Fitting a nanobody to a helical site on an ArpU family regulator

A surface that mixes hydrophobic side chains with charges of both signs poses a double problem: a binder must cover the nonpolar patches without stripping water from charged groups it cannot pair. The site considered here, formed by helices and adjoining loops of an ArpU family phage transcriptional regulator from Clostridium, is such a surface. All structures and changes in binding are predictions from a computational model that assesses interfaces, and none is measured.

Target sequence: MDYIREATEYLKSYSYLKGEEKELEEKIQEIEEELLNVKEIHYSDMPTGSNRNRPDDELVNTIFRLDKCKNKLDSMREDMKKIVLSLNKLPPYERDVLTYYYIDGIRDFSLYEKLRCSERKFYSDKAKIIRKFAIQLFGIEVIY

Starting nanobody: EVQLVESGGGLVQAGGSLRLSCVASGIDFGIFAMAWYRQPPGNERDWVATIGFSGPSYADSVKGRFTVSRDNAKNTLYLQMNSLEPEDTATYYCWDNRRKIWGQGTLVTVSS

Folding the sequences together gives this model.
Amino acid sequence: MDYIREATEYLKSYSYLKGEEKELEEKIQEIEEELLNVKEIHYSDMPTGSNRNRPDDELVNTIFRLDKCKNKLDSMREDMKKIVLSLNKLPPYERDVLTYYYIDGIRDFSLYEKLRCSERKFYSDKAKIIRKFAIQLFGIEVIY
Amino acid sequence: EVQLVESGGGLVQAGGSLRLSCVASGIDFGIFAMAWYRQPPGNERDWVATIGFSGPSYADSVKGRFTVSRDNAKNTLYLQMNSLEPEDTATYYCWDNRRKIWGQGTLVTVSS
Repeated sequence: MDYIREATEYLKSYSYLKGEEKELEEKIQEIEEELLNVKEIHYSDMPTGSNRNRPDDELVNTIFRLDKCKNKLDSMREDMKKIVLSLNKLPPYERDVLTYYYIDGIRDFSLYEKLRCSERKFYSDKAKIIRKFAIQLFGIEVIY
Repeated sequence: EVQLVESGGGLVQAGGSLRLSCVASGIDFGIFAMAWYRQPPGNERDWVATIGFSGPSYADSVKGRFTVSRDNAKNTLYLQMNSLEPEDTATYYCWDNRRKIWGQGTLVTVSS
């Protein structure tokens, strides 16, 4: 198993997860509004006793969709929290190396200016830092 | 299609202030890194400021005088430039780091 590659992909995913979080929050709000409309229709329509399941099927489906979205949102937030907590265990320089390169995707000369380092030093440091981050993220010391 | 449009440039006296804006059309900034660069007359494009995951960062030449910010609801990146100096004279460009696209630029001229 390549823990370095997995840690790198986990870092890269942060920006994507944060974008998806916003979209999912909007979708949850839309479903919650839909749920209110379904409940309003259900209360205002007095069915004959023989047809109970039709109105309840729409309500149950809406609740199910809402629960799926909320569970996905919770899972995404836990992933993002784990990334941030592991980054925060690094000194500021090391954290900036990983975040500028893997989260922000910066590749031009401004990277070295921001970090006050040479290109050679940057790549040497990054190789060591991603290993430290992988250990922090996966708890390899405990597993090993 | 996808465009970044800078505005707010102009002529200002040394010690003055300007606020640049960069509005995206056809795209959503989201949370991705955005930056300001500048190209002084006859020179290469220099980095000015970035706003990304760790918040804002600045070139030494503008630190303490310039502030980068963004308003994702308006899909707009800002550069507040205070205590302007003649050396700040340049065309200022907005940069979308994820999509690797430049804006068209807005000229800032600082007179002594």

Numbering runs sequentially along each chain and follows no antibody scheme. Edits always refer to the binder, and each mutant is made from and compared with the incumbent, the best design so far.

The mutant F53L+S57A ranks far lower than the starting design. In CDR2, F53 lies against target Y14, L87, T99 and I103, with a backbone hydrogen bond to target D104, while S57 only grazes target Y100 and K114. The mutant cannot be placed reliably. Leucine may fill the hydrophobic patch less well, though the two edits cannot be separated.

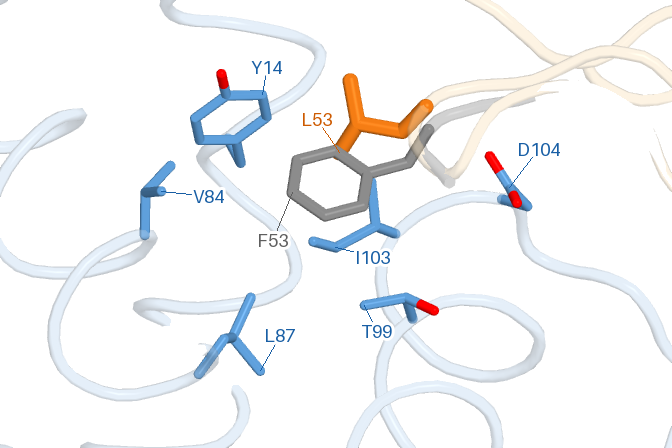
F53L overlaid on the earlier pose near target Y14, L87, T99 and I103, with the old side chain gray, the new one orange and target residues blue. Dashes in these pictures mark polar contacts in a single prediction; the text follows the consensus of the predictions, so the two can differ.

N97Y also ranks far lower. This CDR3 asparagine hydrogen-bonds to the backbone of target D104 and G105 and rests on I106. Tyrosine removes the amide suited to those bonds, and in this background the binding mode becomes uncertain.

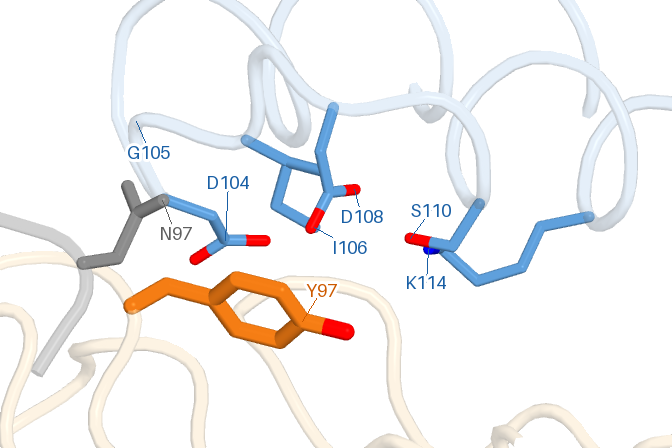
N97Y beside target D104, G105 and I106.

With F32M+F53P the design ranks lower and has no dependable docking geometry. F32 in CDR1 had touched target S15. Proline at 53 removes the aromatic ring and constrains the backbone, either of which could contribute.

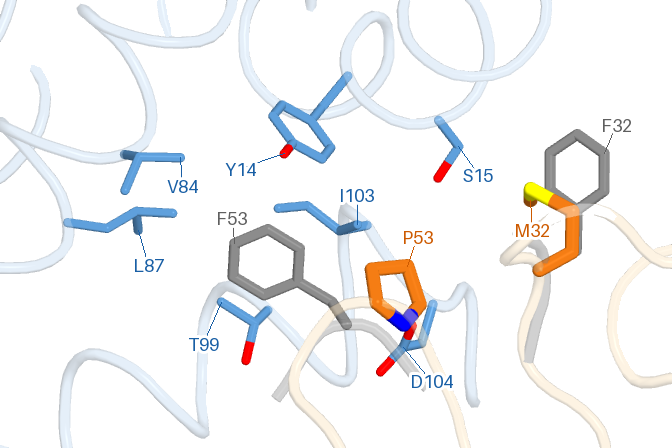
F32M+F53P overlaid on the earlier pose near target Y14, S15, L87 and I103.

R98Q ranks higher and becomes the incumbent. Neither arginine nor glutamine at this CDR3 position makes a persistent contact with the target, so contacts do not explain the gain. Removing a positive charge may act indirectly.

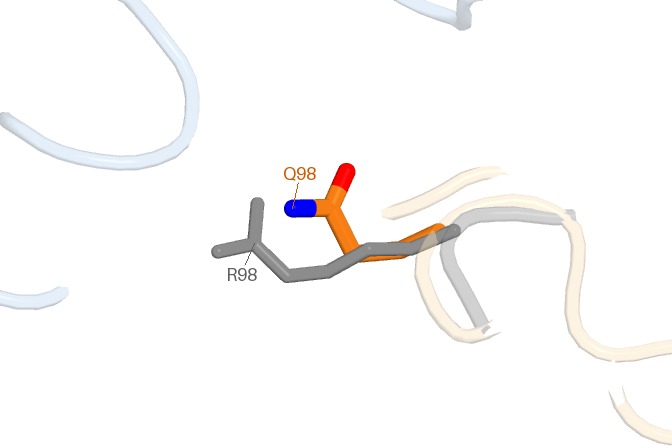
R98Q, with no target residue close enough to be drawn.

The pair I31Y+F53G ranks far lower. I31 in CDR1 had lain against target Y14, S15 and K18, and the model now finds no convincing complex. Glycine would leave the patch under F53 uncovered, a plausible cause, although the tyrosine is not tested alone.

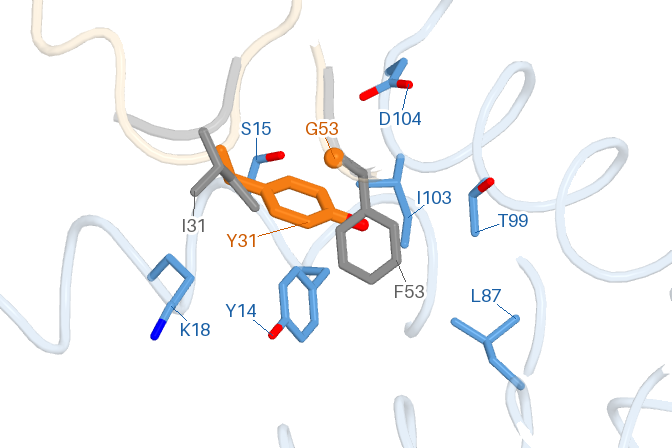
I31Y+F53G overlaid on the earlier pose near target Y14, S15, K18, L87 and I103.

N97G falls far lower in the ranking. Without a side chain, position 97 cannot offer the amide that bonded to the backbone of target D104 and G105, and the placement is unreliable. This target loop seems to need more than glycine supplies.

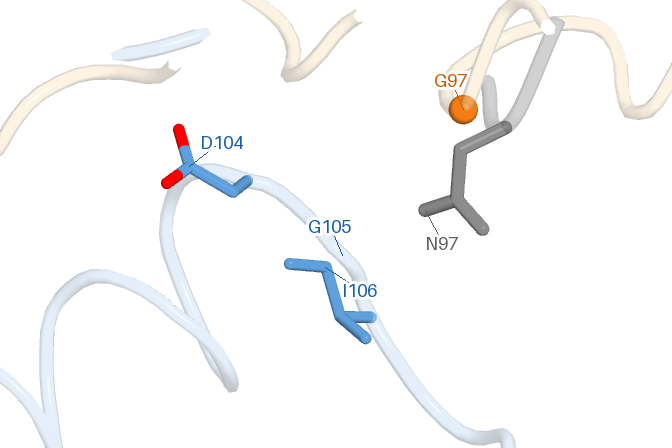
N97G beside target D104, G105 and I106.

A33D likewise ranks far lower, with no settled pose. The methyl group of A33 in CDR1 sits against target D104. Aspartate would put a larger, negative group beside that carboxylate, suggesting both crowding and repulsion.

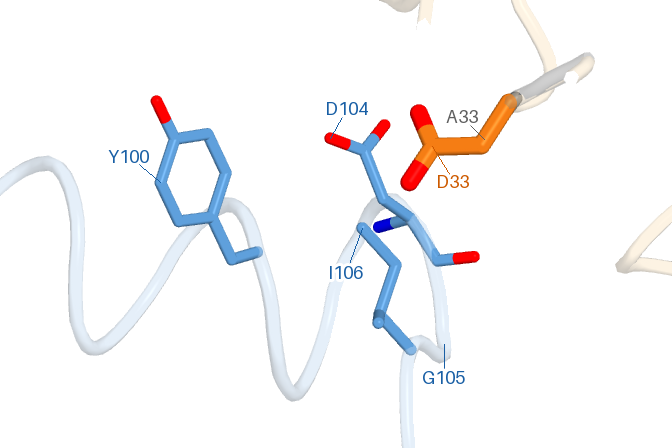
A33D overlaid on the earlier pose near target Y100 and D104.

I31F+K100I ranks lower. F31 gives up isoleucine's contact with target Y14 but reaches along the helix to K18, G19 and K22, and its backbone bonds to S15. In CDR3, binder position 100 loses its faint contact with target G105. The wider reach brings no net benefit, and either edit could be responsible.

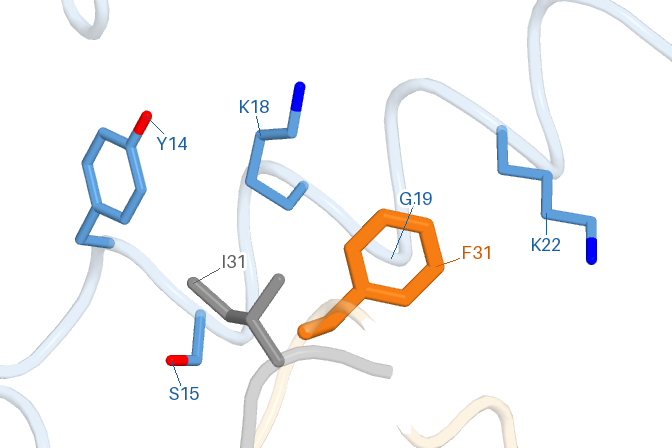
I31F beside target Y14, S15, K18, G19 and K22.

For A33V+T50I the ranking is far lower and the complex poorly defined. Valine adds bulk against target D104, while isoleucine removes the hydroxyl through which T50 in CDR2 bonds to target K114. Both changes could leave a charge facing hydrocarbon.

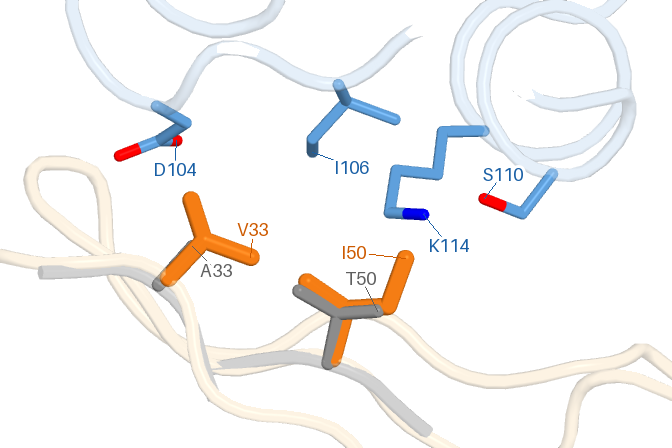
A33V+T50I overlaid on the earlier pose near target D104 and K114.

I31Y+F32Y ranks higher, and both edits are carried forward. Y31 trades contact with target Y14 for G19, still lies on K18 and makes a backbone hydrogen bond to S15. Y32 touches target S15 as phenylalanine did. The gain comes despite a lost salt bridge between binder D28 and target K22. Rings with polar tips may suit this lysine-bearing helix, but neither edit can take the credit alone.

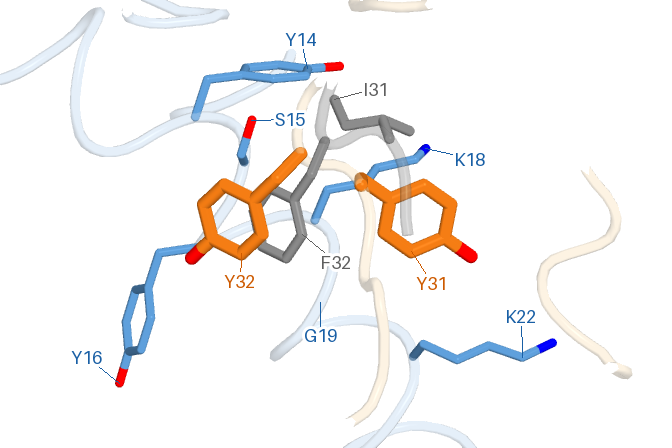
I31Y+F32Y beside target S15, K18, G19 and K22.

G52K ranks far lower. G52 in CDR2 just brushes target D104, and with lysine there the nanobody has no reliable placement. An opposite charge might seem attractive, but there is probably too little room, or the loop needs glycine's flexibility.

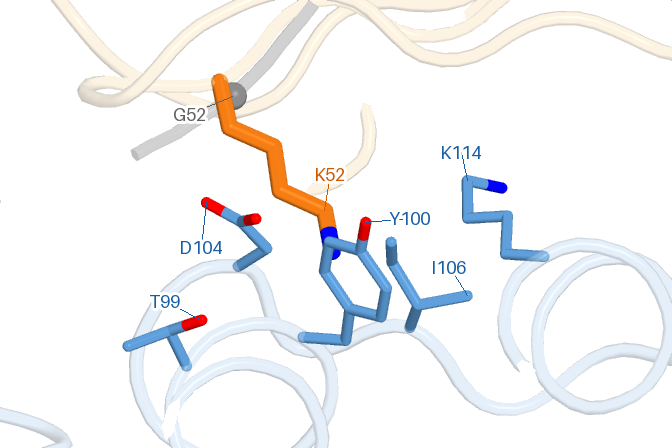
G52K overlaid on the earlier pose near target Y100, D104 and K114.

S57T+N97Y ranks higher and takes over as incumbent. T57 lies against target K114, as serine did. Y97 exchanges hydrogen bonds to the backbone of target D104 and G105 for packing against G105 and I106, and binder S54 loses its bond to target T99. Since N97Y alone ranked far lower earlier, its effect appears to depend on context, whether T57 or the edits retained in between.

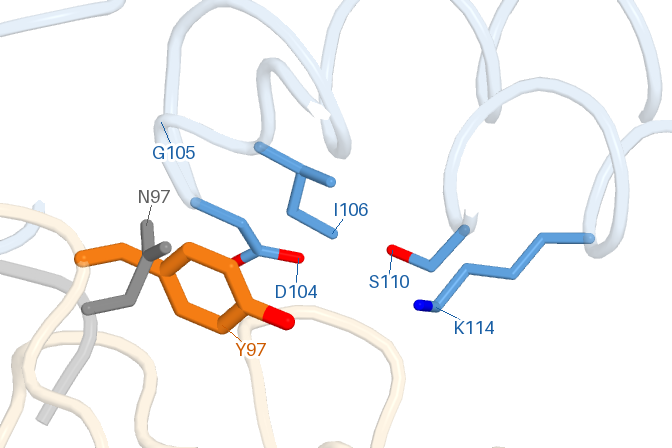
N97Y near target D104, G105, I106 and K114.

Far lower in the ranking comes A33H+F53K, whose pose is unresolved. Histidine is much larger than the alanine against target D104, and lysine brings a charge to the patch around target L87 and I103. Either could be disruptive.

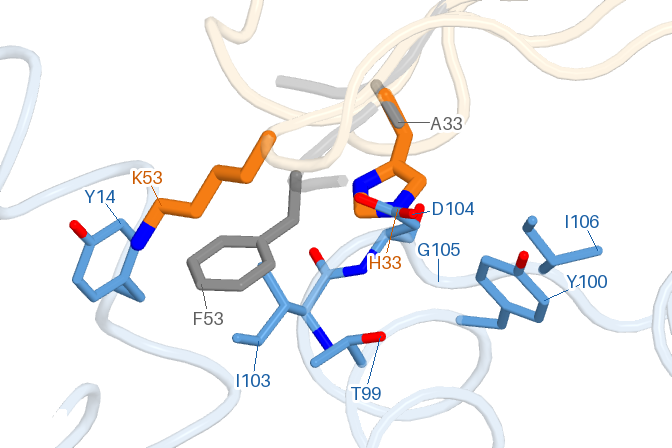
A33H+F53K overlaid on the earlier pose near target Y14, I103 and D104.

Y32E+Y97F also ranks far lower, leaving no trustworthy geometry. Glutamate replaces the ring against target S15 with a charge, and phenylalanine removes the hydroxyl from the ring on target G105 and I106. The pairing prevents any conclusion about that hydroxyl alone.

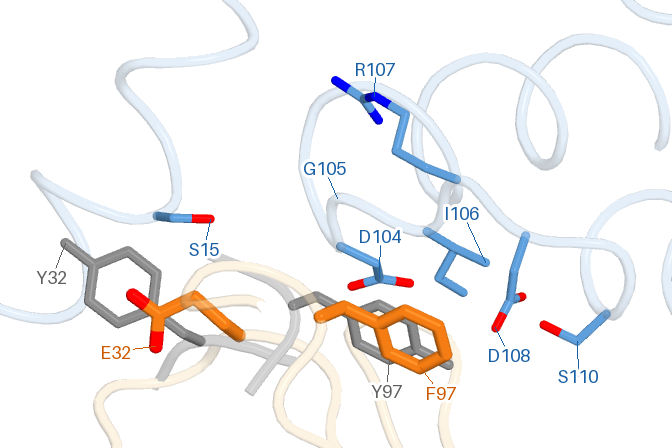
Y32E+Y97F near target S15, G105, I106 and D108.

S54N+Y97R ranks lower. Where S54 in CDR2 only skimmed target D96 and T99, asparagine hydrogen-bonds to both and touches target Y100, which binder T57 now also reaches. R97 keeps the contacts with target G105 and I106. The added contacts do not explain the decline; arginine may simply be a poorer cover for this loop.

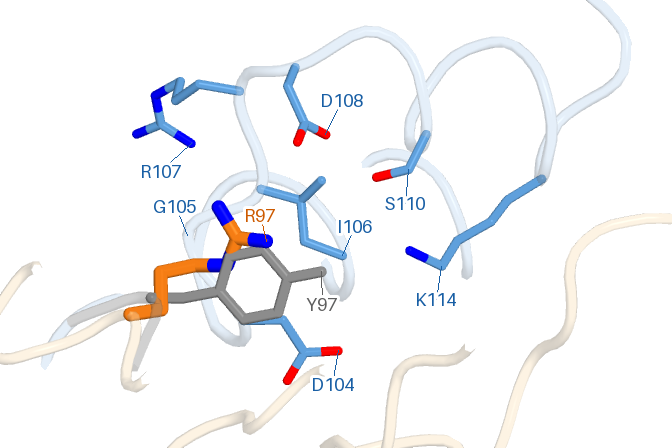
Y97R beside target G105, I106 and D108.

Y31W ranks lower too. In the incumbent, Y31 spans target K18, G19 and K22 and bonds through its backbone to S15. Tryptophan keeps only the K18 contact, suggesting that the larger ring fits this helix less well.

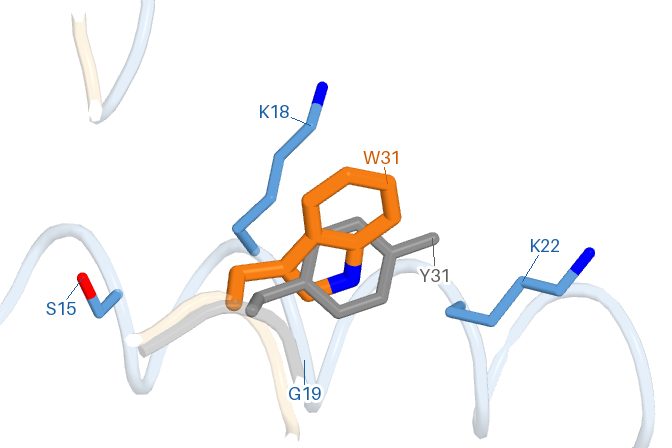
Y31W beside target S15, K18, G19 and K22.

With Y97M the design ranks far lower and cannot be docked with assurance. Methionine is hydrophobic, but its flexible chain apparently cannot stand in for the tyrosine against target G105 and I106.

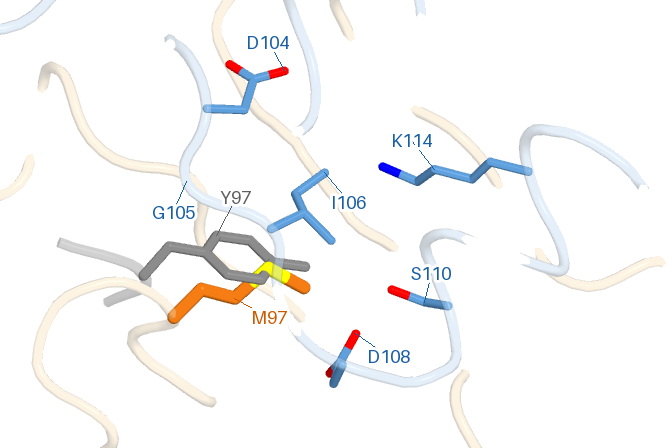
Y97M beside target G105, I106 and D108.

F29W+F53W ranks far lower. Position 29 in CDR1 makes no lasting target contact with either ring. W53 keeps all of phenylalanine's contacts and adds target R95, while binder Y31 loses target K22. These small changes do not account for so large a drop, which might reflect strain from either tryptophan.

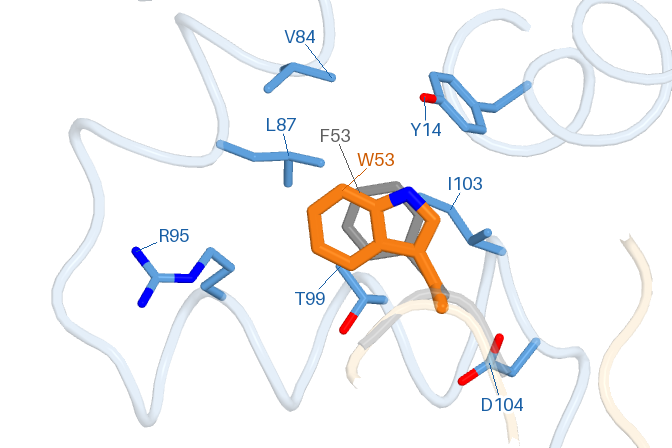
F53W beside target Y14, L87, R95, T99 and I103.

The best design is therefore I31Y+F32Y+S57T+N97Y+R98Q, which ranks far higher than the start and has a confidently predicted interface.

Final nanobody: EVQLVESGGGLVQAGGSLRLSCVASGIDFGYYAMAWYRQPPGNERDWVATIGFSGPTYADSVKGRFTVSRDNAKNTLYLQMNSLEPEDTATYYCWDYQRKIWGQGTLVTVSS

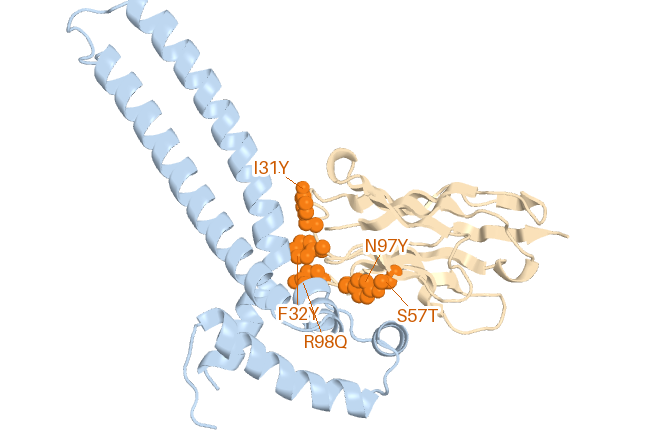
The whole final complex, with the target pale blue, the binder pale orange and side chains that differ from the start as orange spheres.

The predictions favor phenylalanine at binder position 53, covering target Y14, L87, T99 and I103. Every mutant that replaces it ranks lower, although each carries a second edit. Near target D104 they favor very small residues, A33 and G52. Tyrosines at 31 and 32 suit the helix running from target S15 to K22. Tyrosine at 97 suits target G105 and I106, but only in the later background with T57, and the neighboring position 98 does better as glutamine than as arginine.

The favored design also keeps T50 hydrogen-bonded to target K114, with T57 alongside. Its untested framework contacts persist: Y37 bonds to target D108, W47 lies across target S110, E113 and K114, and D60 pairs with target R116, despite the like charge of binder K63 nearby. The predictions discourage bulk or charge at 33 and 52, tryptophan at 31, and glycine or methionine at 97, and they give no reason to assume that additional contacts make a better binder.